Researcher: How does a small protein hold a site that mixes exposed backbone, which needs hydrogen-bond partners, with greasy helix surfaces? That is the problem posed by this C-factor, and the starting binder has 78 residues.

Target sequence: MKRAEGTGKSAIVHISALLGSLEDVPSLFSHFPVISYRCSKAALNMLSRCQSVGYKQDGILSIAIHPGWVKTDMGGDQAPLTKEDSVGAMMKIIYSLSEEQSGTFVDWKGKTIPW

Starting binder: NSFFELYFLSEEEIEEILESKAEKGESSVEFELKVKSEEELENFISKLLSAVLKLKKKLAKKKKSSFLAAPTIKFFMN

Folding the sequences together gives this model.
């Protein structure tokens, strides 16, 4: 519940992806060989990490979140996660985001993804 | 691109912004928001995710392997 004006959170949330993990490339590449996409998300992760250091004095947090594999509609999609579930899960992370979680890369459940 | 105006954007307008920035070679697109509540932020994120998913589907039909400009949300919540 938000009651106090001027005590709100300032944060940067990057919509990243598991496929941007360098560590997980050997285990995932054969299923998802989309190199350009991976590179773009890895760059986003680097940006987020840099922001967590560079904006610390300004009180601005930065986090990279993988939203999960999300269905594009409600019928017949192979993705296991609905948009509503992904958004709801990410909002829990964003609302509880603190300096401890700044500069991290997590999935929608809040689980750390290796860089 | 004032931060108040951005949360009024339609899903389609967000998609157009993402597509335009990707065409210009930008790796990310920052949406700056000043929101009064979790509901306003959640609504924007929902529209953003919808736009991203729609655009990814569009790019897959064109068989493009290029990246999509990644969305970033910079927000302040009162």
């Amino acid at each position: 519940m938000k009651r106090a004006e001027g005590t709100g959170k300032s944060a940067i949330v990057h919509i990243s992806a598991l496929l941007g993990s360098l560590e997980d490339v050997p285990s995932l590449f054969s299923h998802f060989p989309v190199i350009s996409y991976r590179c773009s998300k890895a760059a986003l992760n680097m940006l987020s990490r840099c922001q967590s250091v560079g904006y610390k004095q300004d009180g601005i947090l930065s986090i990279a979140i993988h939203p999960g594999w999300v269905k594009t509609d409600m019928g017949g999609d192979q993705a296991p996660l609905t948009k509503e579930d992904s958004v709801g899960a990410m909002m829990k992370i964003i609302y509880s985001l603190s300096e401890e979680q700044s500069g991290t890369f997590v999935d929608w459940k809040g689980k750390t993804i290796p860089w | 691109n004032s931060f108040f105006e951005l949360y009024f954007l339609s899903e389609e307008e967000i998609e157009e912004i993402l597509e335009s920035k990707a065409e210009k070679g930008e790796s990310s697109v920052e949406f700056e928001l000043k929101v009064k509540s979790e509901e306003e932020l959640e609504n924007f994120i929902s529209k953003l995710l919808s736009a991203v998913l729609k655009l990814k589907k569009k790019l897959a039909k064109k068989k493009k392997s290029s990246f999509l400009a990644a969305p970033t949300i910079k927000f302040f919540m009162n």

Modeller: Every structure and binding effect here is a computed estimate, untested by experiment. The binder's second strand pairs with the target strand running from Ala11 to Ile15, while its second helix lies against target Val70, Lys83, Val87, Met91 and Tyr95. Each mutant is compared with the parent sequence, meaning the best design so far.

Researcher: Will the target be bound less tightly after K74R+F76D?

Modeller: No, about equally tightly in the prediction, so the parent stays. On the binder's pairing strand, Arg74 rests against target Ile12 as the lysine does. Asp76 trades phenylalanine's packing on target Ser10 for a hydrogen bond, plausibly an even exchange beside a small polar residue.

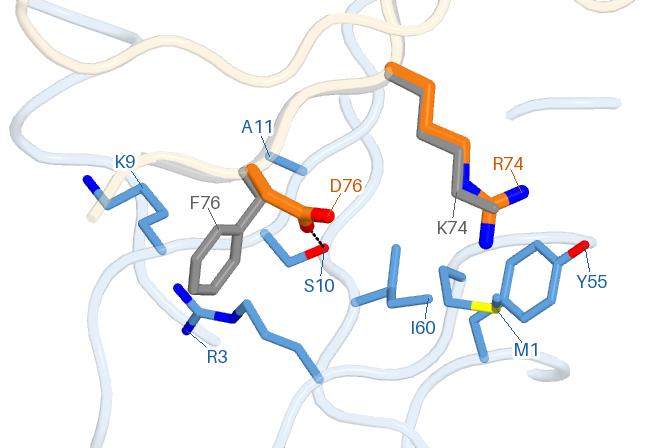
K74R+F76D near target Lys9, Ser10 and Ala11, with old side chains gray, new ones orange and target residues blue. These views use one predicted model apiece and draw its polar contacts as dashes; the text follows the consensus of the predictions, so the two can differ.

Researcher: Would S28D+K36R+K57L hurt the binder's grip?

Modeller: Yes, it is predicted to weaken binding. Asp28, on the first strand, brings a charge against target Leu47, helical Leu57 reaches target Met74, and loop position 36 stays out of steady contact. Binder Thr72 also loses its hydrogen bond to target His14. That loss or the awkward charge could outweigh the added packing.

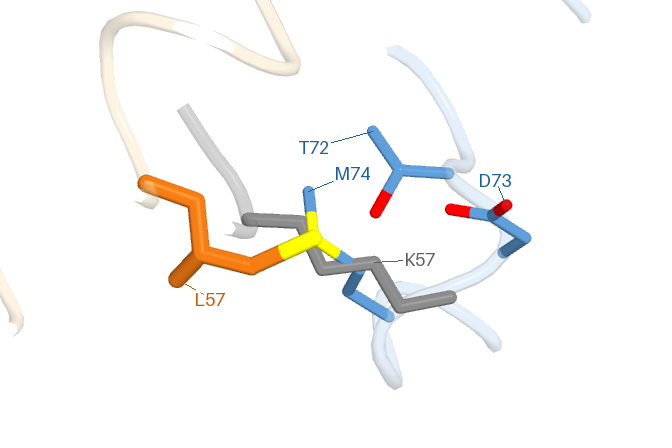
K57L beside target Thr72, Asp73 and Met74.

Researcher: How should E38Q+S50F+N78L rank against the parent sequence?

Modeller: Below it, with no reliable bound arrangement predicted. In the parent's helix, Glu38 lies against target Tyr95 and Ser50 hydrogen-bonds to target Lys83, while terminal Asn78 only grazes the target. Phenylalanine's side chain cannot make that bond, but the blame cannot be assigned to one substitution.

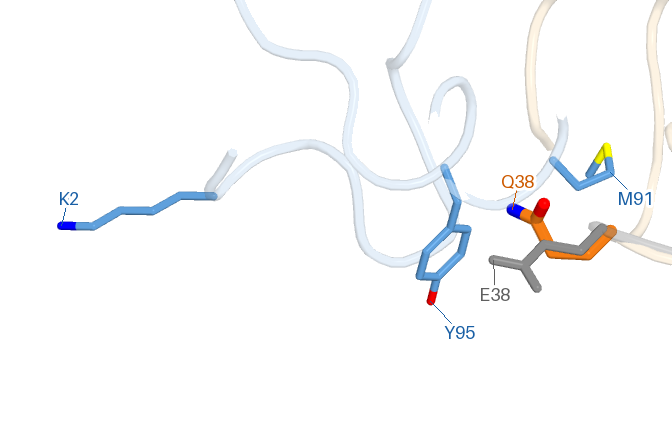
E38Q with target Met91 and Tyr95.

Researcher: Would you expect E38V+T72Y+F75Y to destabilise the complex?

Modeller: No, predicted stability is about the same, and the parent is kept. Tyr72 gives up the hydrogen bond to target His14 but reaches target Leu44 and Leu47 and bonds to Gln51. Tyr75 keeps its strand pairing. Val38 largely lets go of target Tyr95, and binder Pro71 loses its backbone bond to target Ile15, so gains and losses may cancel.

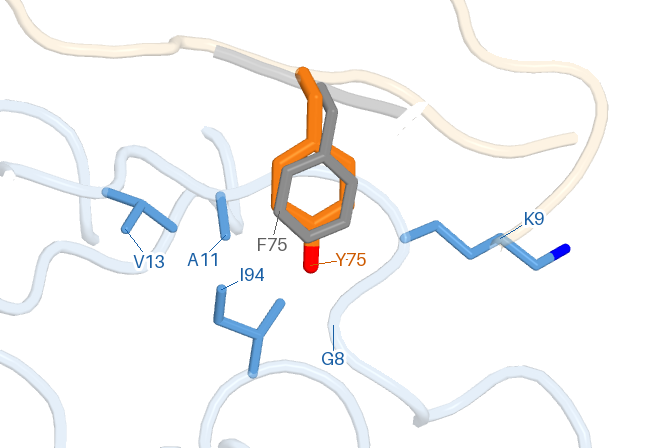
F75Y among target Ala11, Val13 and Ile94.

Researcher: True or false: L41I+E42M changes binding very little.

Modeller: False; predicted binding deteriorates sharply, and the binder finds no convincing placement. In the parent, both helix residues cover target Met91, and Glu42 also meets target Val87. Isoleucine branches closer to the backbone than leucine and may fit poorly here, though it is not tried alone.

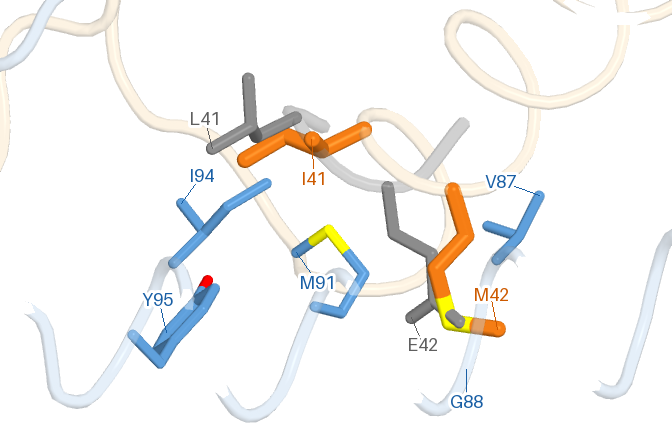
L41I+E42M facing target Val87 and Met91.

Researcher: Would T72S+K74R hurt how this binder sticks?

Modeller: No, it should help greatly, according to the prediction, and it becomes the parent sequence. Ser72 keeps threonine's hydrogen bond and packing with target His14, and Arg74 still lies on target Ile12. These contacts don't explain so large a gain. Shedding a methyl group might let the strand settle better, but neither substitution is isolated.

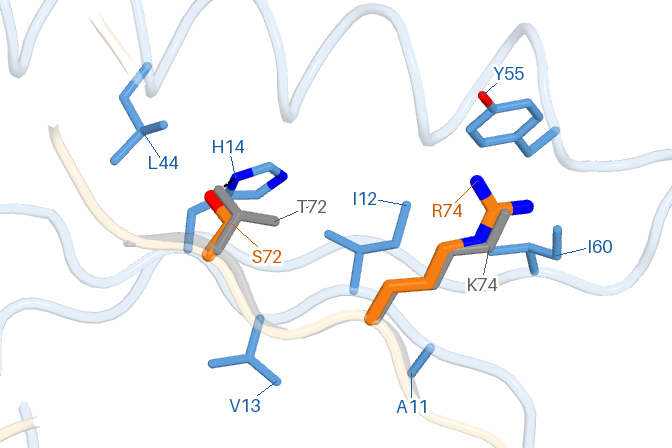
T72S+K74R with target Ile12 and His14.

Researcher: Will the target be bound less tightly after L68F?

Modeller: No, it is predicted to be bound more tightly, and Phe68 is carried forward. Leu68, in the loop before the pairing strand, has no lasting contact. Phenylalanine packs against target Tyr37 and Ser40, and its backbone hydrogen-bonds to Ser40. Binder Lys56 and Leu59 also close on Tyr37, suggesting that the ring organises a cluster around that tyrosine.

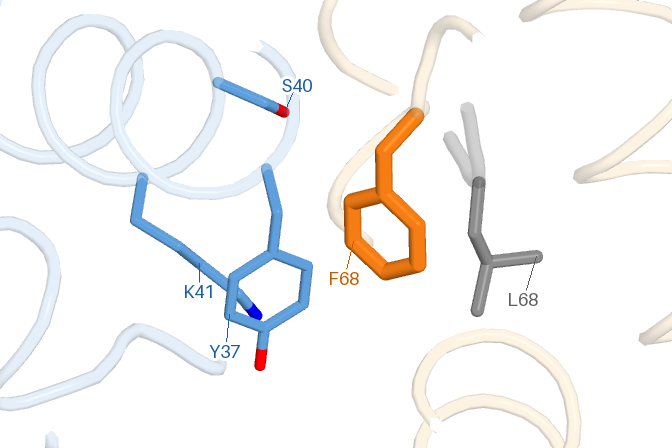
L68F beside target Tyr37, Ser40 and Lys41.

Researcher: Would E42L+S50N+F68V hurt the binder's grip?

Modeller: Yes, predicted binding is much weaker. Leu42 covers target Val87 and Met91 as glutamate does. Asn50 touches target Lys83 without serine's hydrogen bond, and Val68 keeps the backbone bond to target Ser40 but loses the ring's packing there and on Tyr37. Those losses are the likely costs.

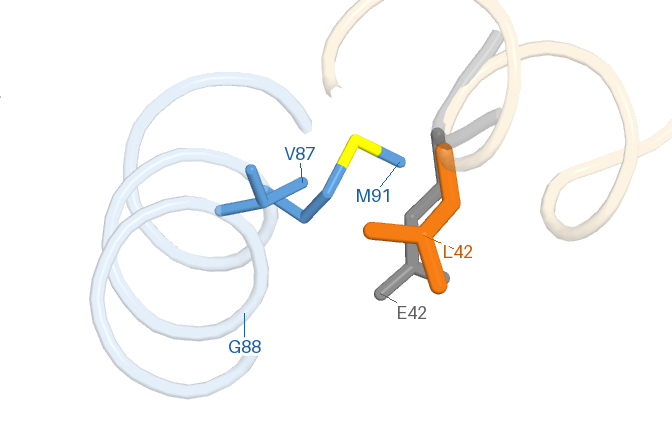
E42L against target Val87 and Met91.

Researcher: How should I45K+L49F rank against the parent sequence?

Modeller: Far below it, and the prediction settles on no trustworthy complex. The parent's Ile45 and Leu49 form a hydrophobic helix face against target Val87 and Pro67. Lysine would probably bury a charge there, and phenylalanine may crowd the fit.

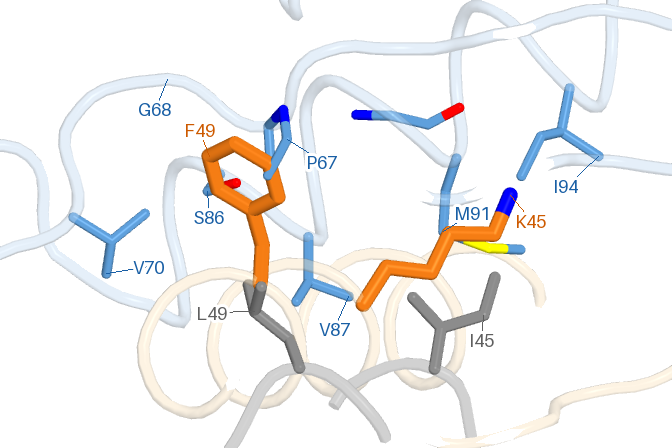
I45K+L49F laid onto the parent's pose, near target Pro67, Val70, Val87 and Met90.

Researcher: Would you expect E42R+K56E to destabilise the complex?

Modeller: No, computed stability barely moves, so the parent stands. Arg42 keeps target Met91 but leaves Val87. Glu56 leaves target Phe32 and adds a hydrogen bond to Tyr37, while binder Phe68 loses its bond to target Ser40. Tolerating both charge reversals suggests that these helix positions depend little on the sign of their charge.

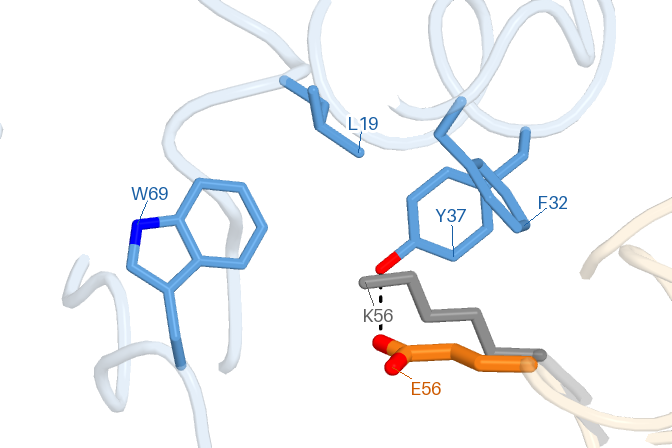
K56E with target Phe32 and Tyr37.

Researcher: True or false: S72K changes binding very little.

Modeller: False; modelled binding deteriorates badly. Lysine loses serine's hydrogen bond to target His14 and extends among target Ile12, Leu44 and Leu47. Tyrosine reaches the same residues in an earlier, roughly neutral mutant, so size alone seems an unlikely cause. A charge in hydrophobic surroundings, without tyrosine's bond to target Gln51, fits better.

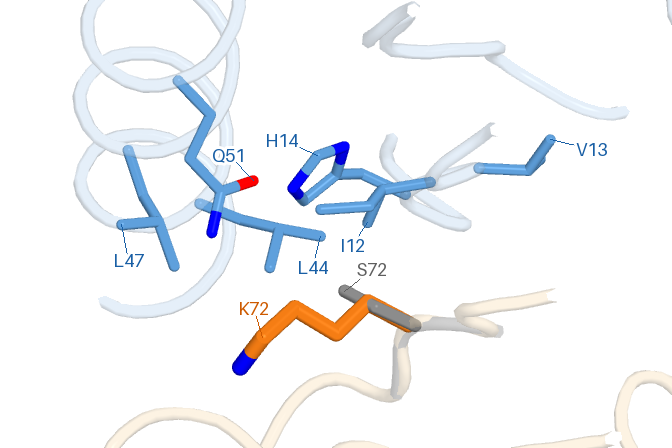
S72K among target Ile12, His14, Leu44 and Leu47.

Researcher: Would L53K+F75L+M77F hurt how this binder sticks?

Modeller: No, it is predicted to help, and this mutant becomes the parent. Helical Lys53 replaces packing on target Val70 with a hydrogen bond to its backbone. Leu75 keeps the strand pairing and target Ile94 but releases Val13, which binder Ile73 now touches. Phe77 stays on target Tyr95, though without methionine's backbone bond to Lys9. The credit cannot be divided among them.

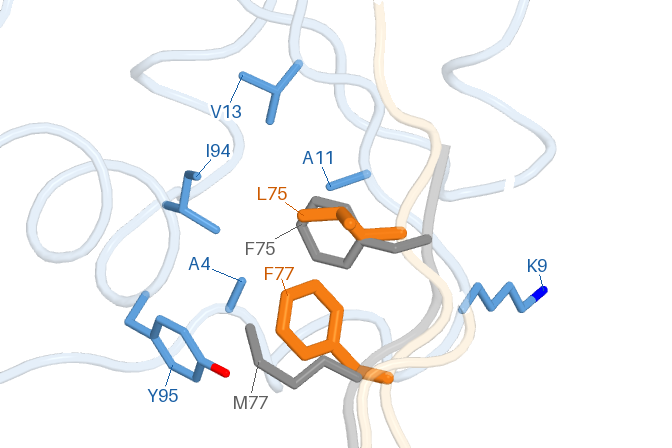
F75L+M77F near target Ala11, Val13, Ile94 and Tyr95.

Researcher: Will the target be bound less tightly after F77Y?

Modeller: Yes, less tightly in the model. This residue, just past the binder's strand, leaves target Tyr95 for Ser10 and Ala11 and regains the backbone bond to Lys9. The added hydroxyl may disfavor the ring's former seat, and packing on Tyr95 appears to be worth more than that bond.

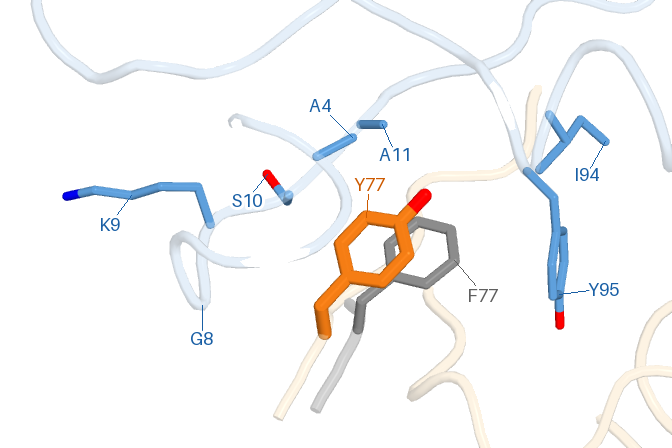
F77Y with target Lys9, Ser10, Ala11 and Tyr95.

Researcher: Would I73S hurt the binder's grip?

Modeller: Yes, predicted binding weakens severely, leaving no dependable docked structure. Ile73 sits mid-strand, both pairing with target Val13 and packing against it. Serine has the same backbone groups, so the likely loss is isoleucine's hydrophobic bulk and its preference for strands.

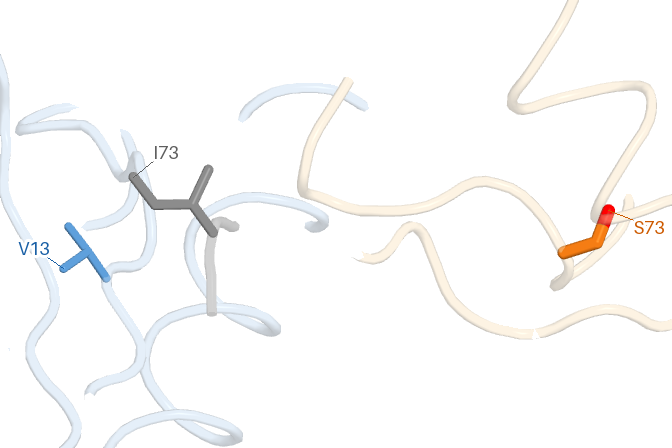
I73S laid onto the parent's pose beside target Val13.

Researcher: How should L41V+A70M rank against the parent sequence?

Modeller: Below it in predicted binding. Val41 still touches target Met91. Met70, early in the pairing strand, adds target Tyr37 and Leu44 to alanine's contacts with Ser40 and Lys41. However, binder Ser27, Glu38 and Ser66 lose their holds on target Ser40, Met91 and Ser36, respectively. Methionine may wedge the surfaces apart, or valine may fit less well.

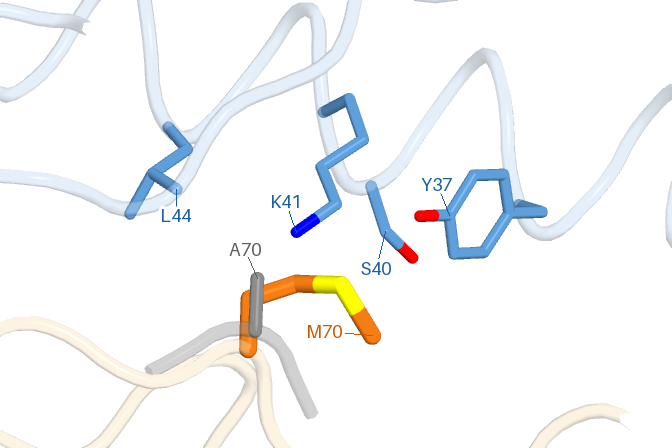
A70M among target Tyr37, Ser40, Lys41 and Leu44.

Researcher: Would you expect K57H+A60M+F77V to destabilise the complex?

Modeller: Yes, the modelled complex is less stable. On the helix, His57 is as disengaged as the lysine, and Met60 adds target Val34 to its contact with Phe32. Val77 leaves target Tyr95, and binder Ile73 stops packing on target Val13. Losing Tyr95 echoes F77Y, although valine is not isolated here.

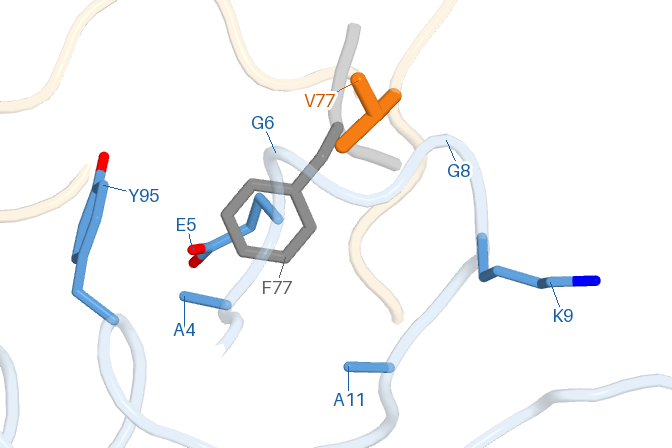
F77V near target Glu5, Gly6, Lys9 and Tyr95.

Researcher: Which design comes out best overall?

Modeller: The one carrying L53K+L68F+T72S+K74R+F75L+M77F. It is predicted to bind far better than the starting binder, with a confidently modelled interface.

Final binder: NSFFELYFLSEEEIEEILESKAEKGESSVEFELKVKSEEELENFISKLLSAVKKLKKKLAKKKKSSFFAAPSIRLFFN

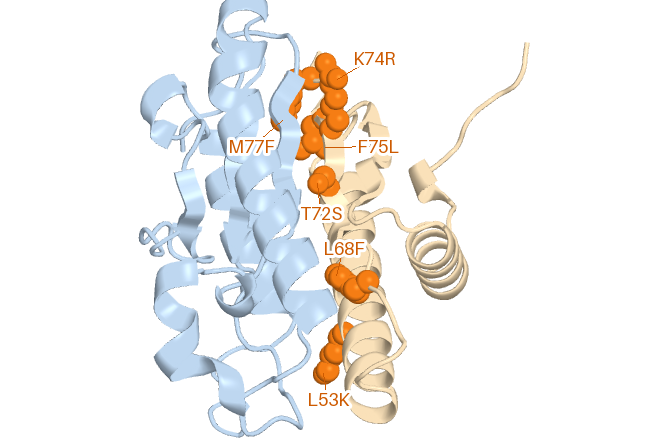
The final complex, with the target pale blue, the binder pale orange and side chains that differ from the start as orange spheres.

Researcher: What does this target want from a binder?

Modeller: The predictions favor a strand paired with target Ala11, Val13 and Ile15, with hydrophobic Ile73 at its centre and a small hydroxyl at binder position 72 for target His14. They favor phenylalanines on either side, Phe68 against target Tyr37 and Phe77 against target Tyr95. On the binder's helix, the best design keeps aliphatic Leu41, Ile45 and Leu49 over target Met91, Val87 and Pro67, with Ser50 and Lys53 bonding to target Lys83 and the Val70 backbone, though these are only varied in combination.

Binder positions 42 and 56 appear to tolerate either charge. The predictions argue against lysine at 72, serine at 73, tyrosine at 77 and, less certainly, charge at 45 or bulk at 70. Extra contacts seem to count for little when they displace those already holding the interface.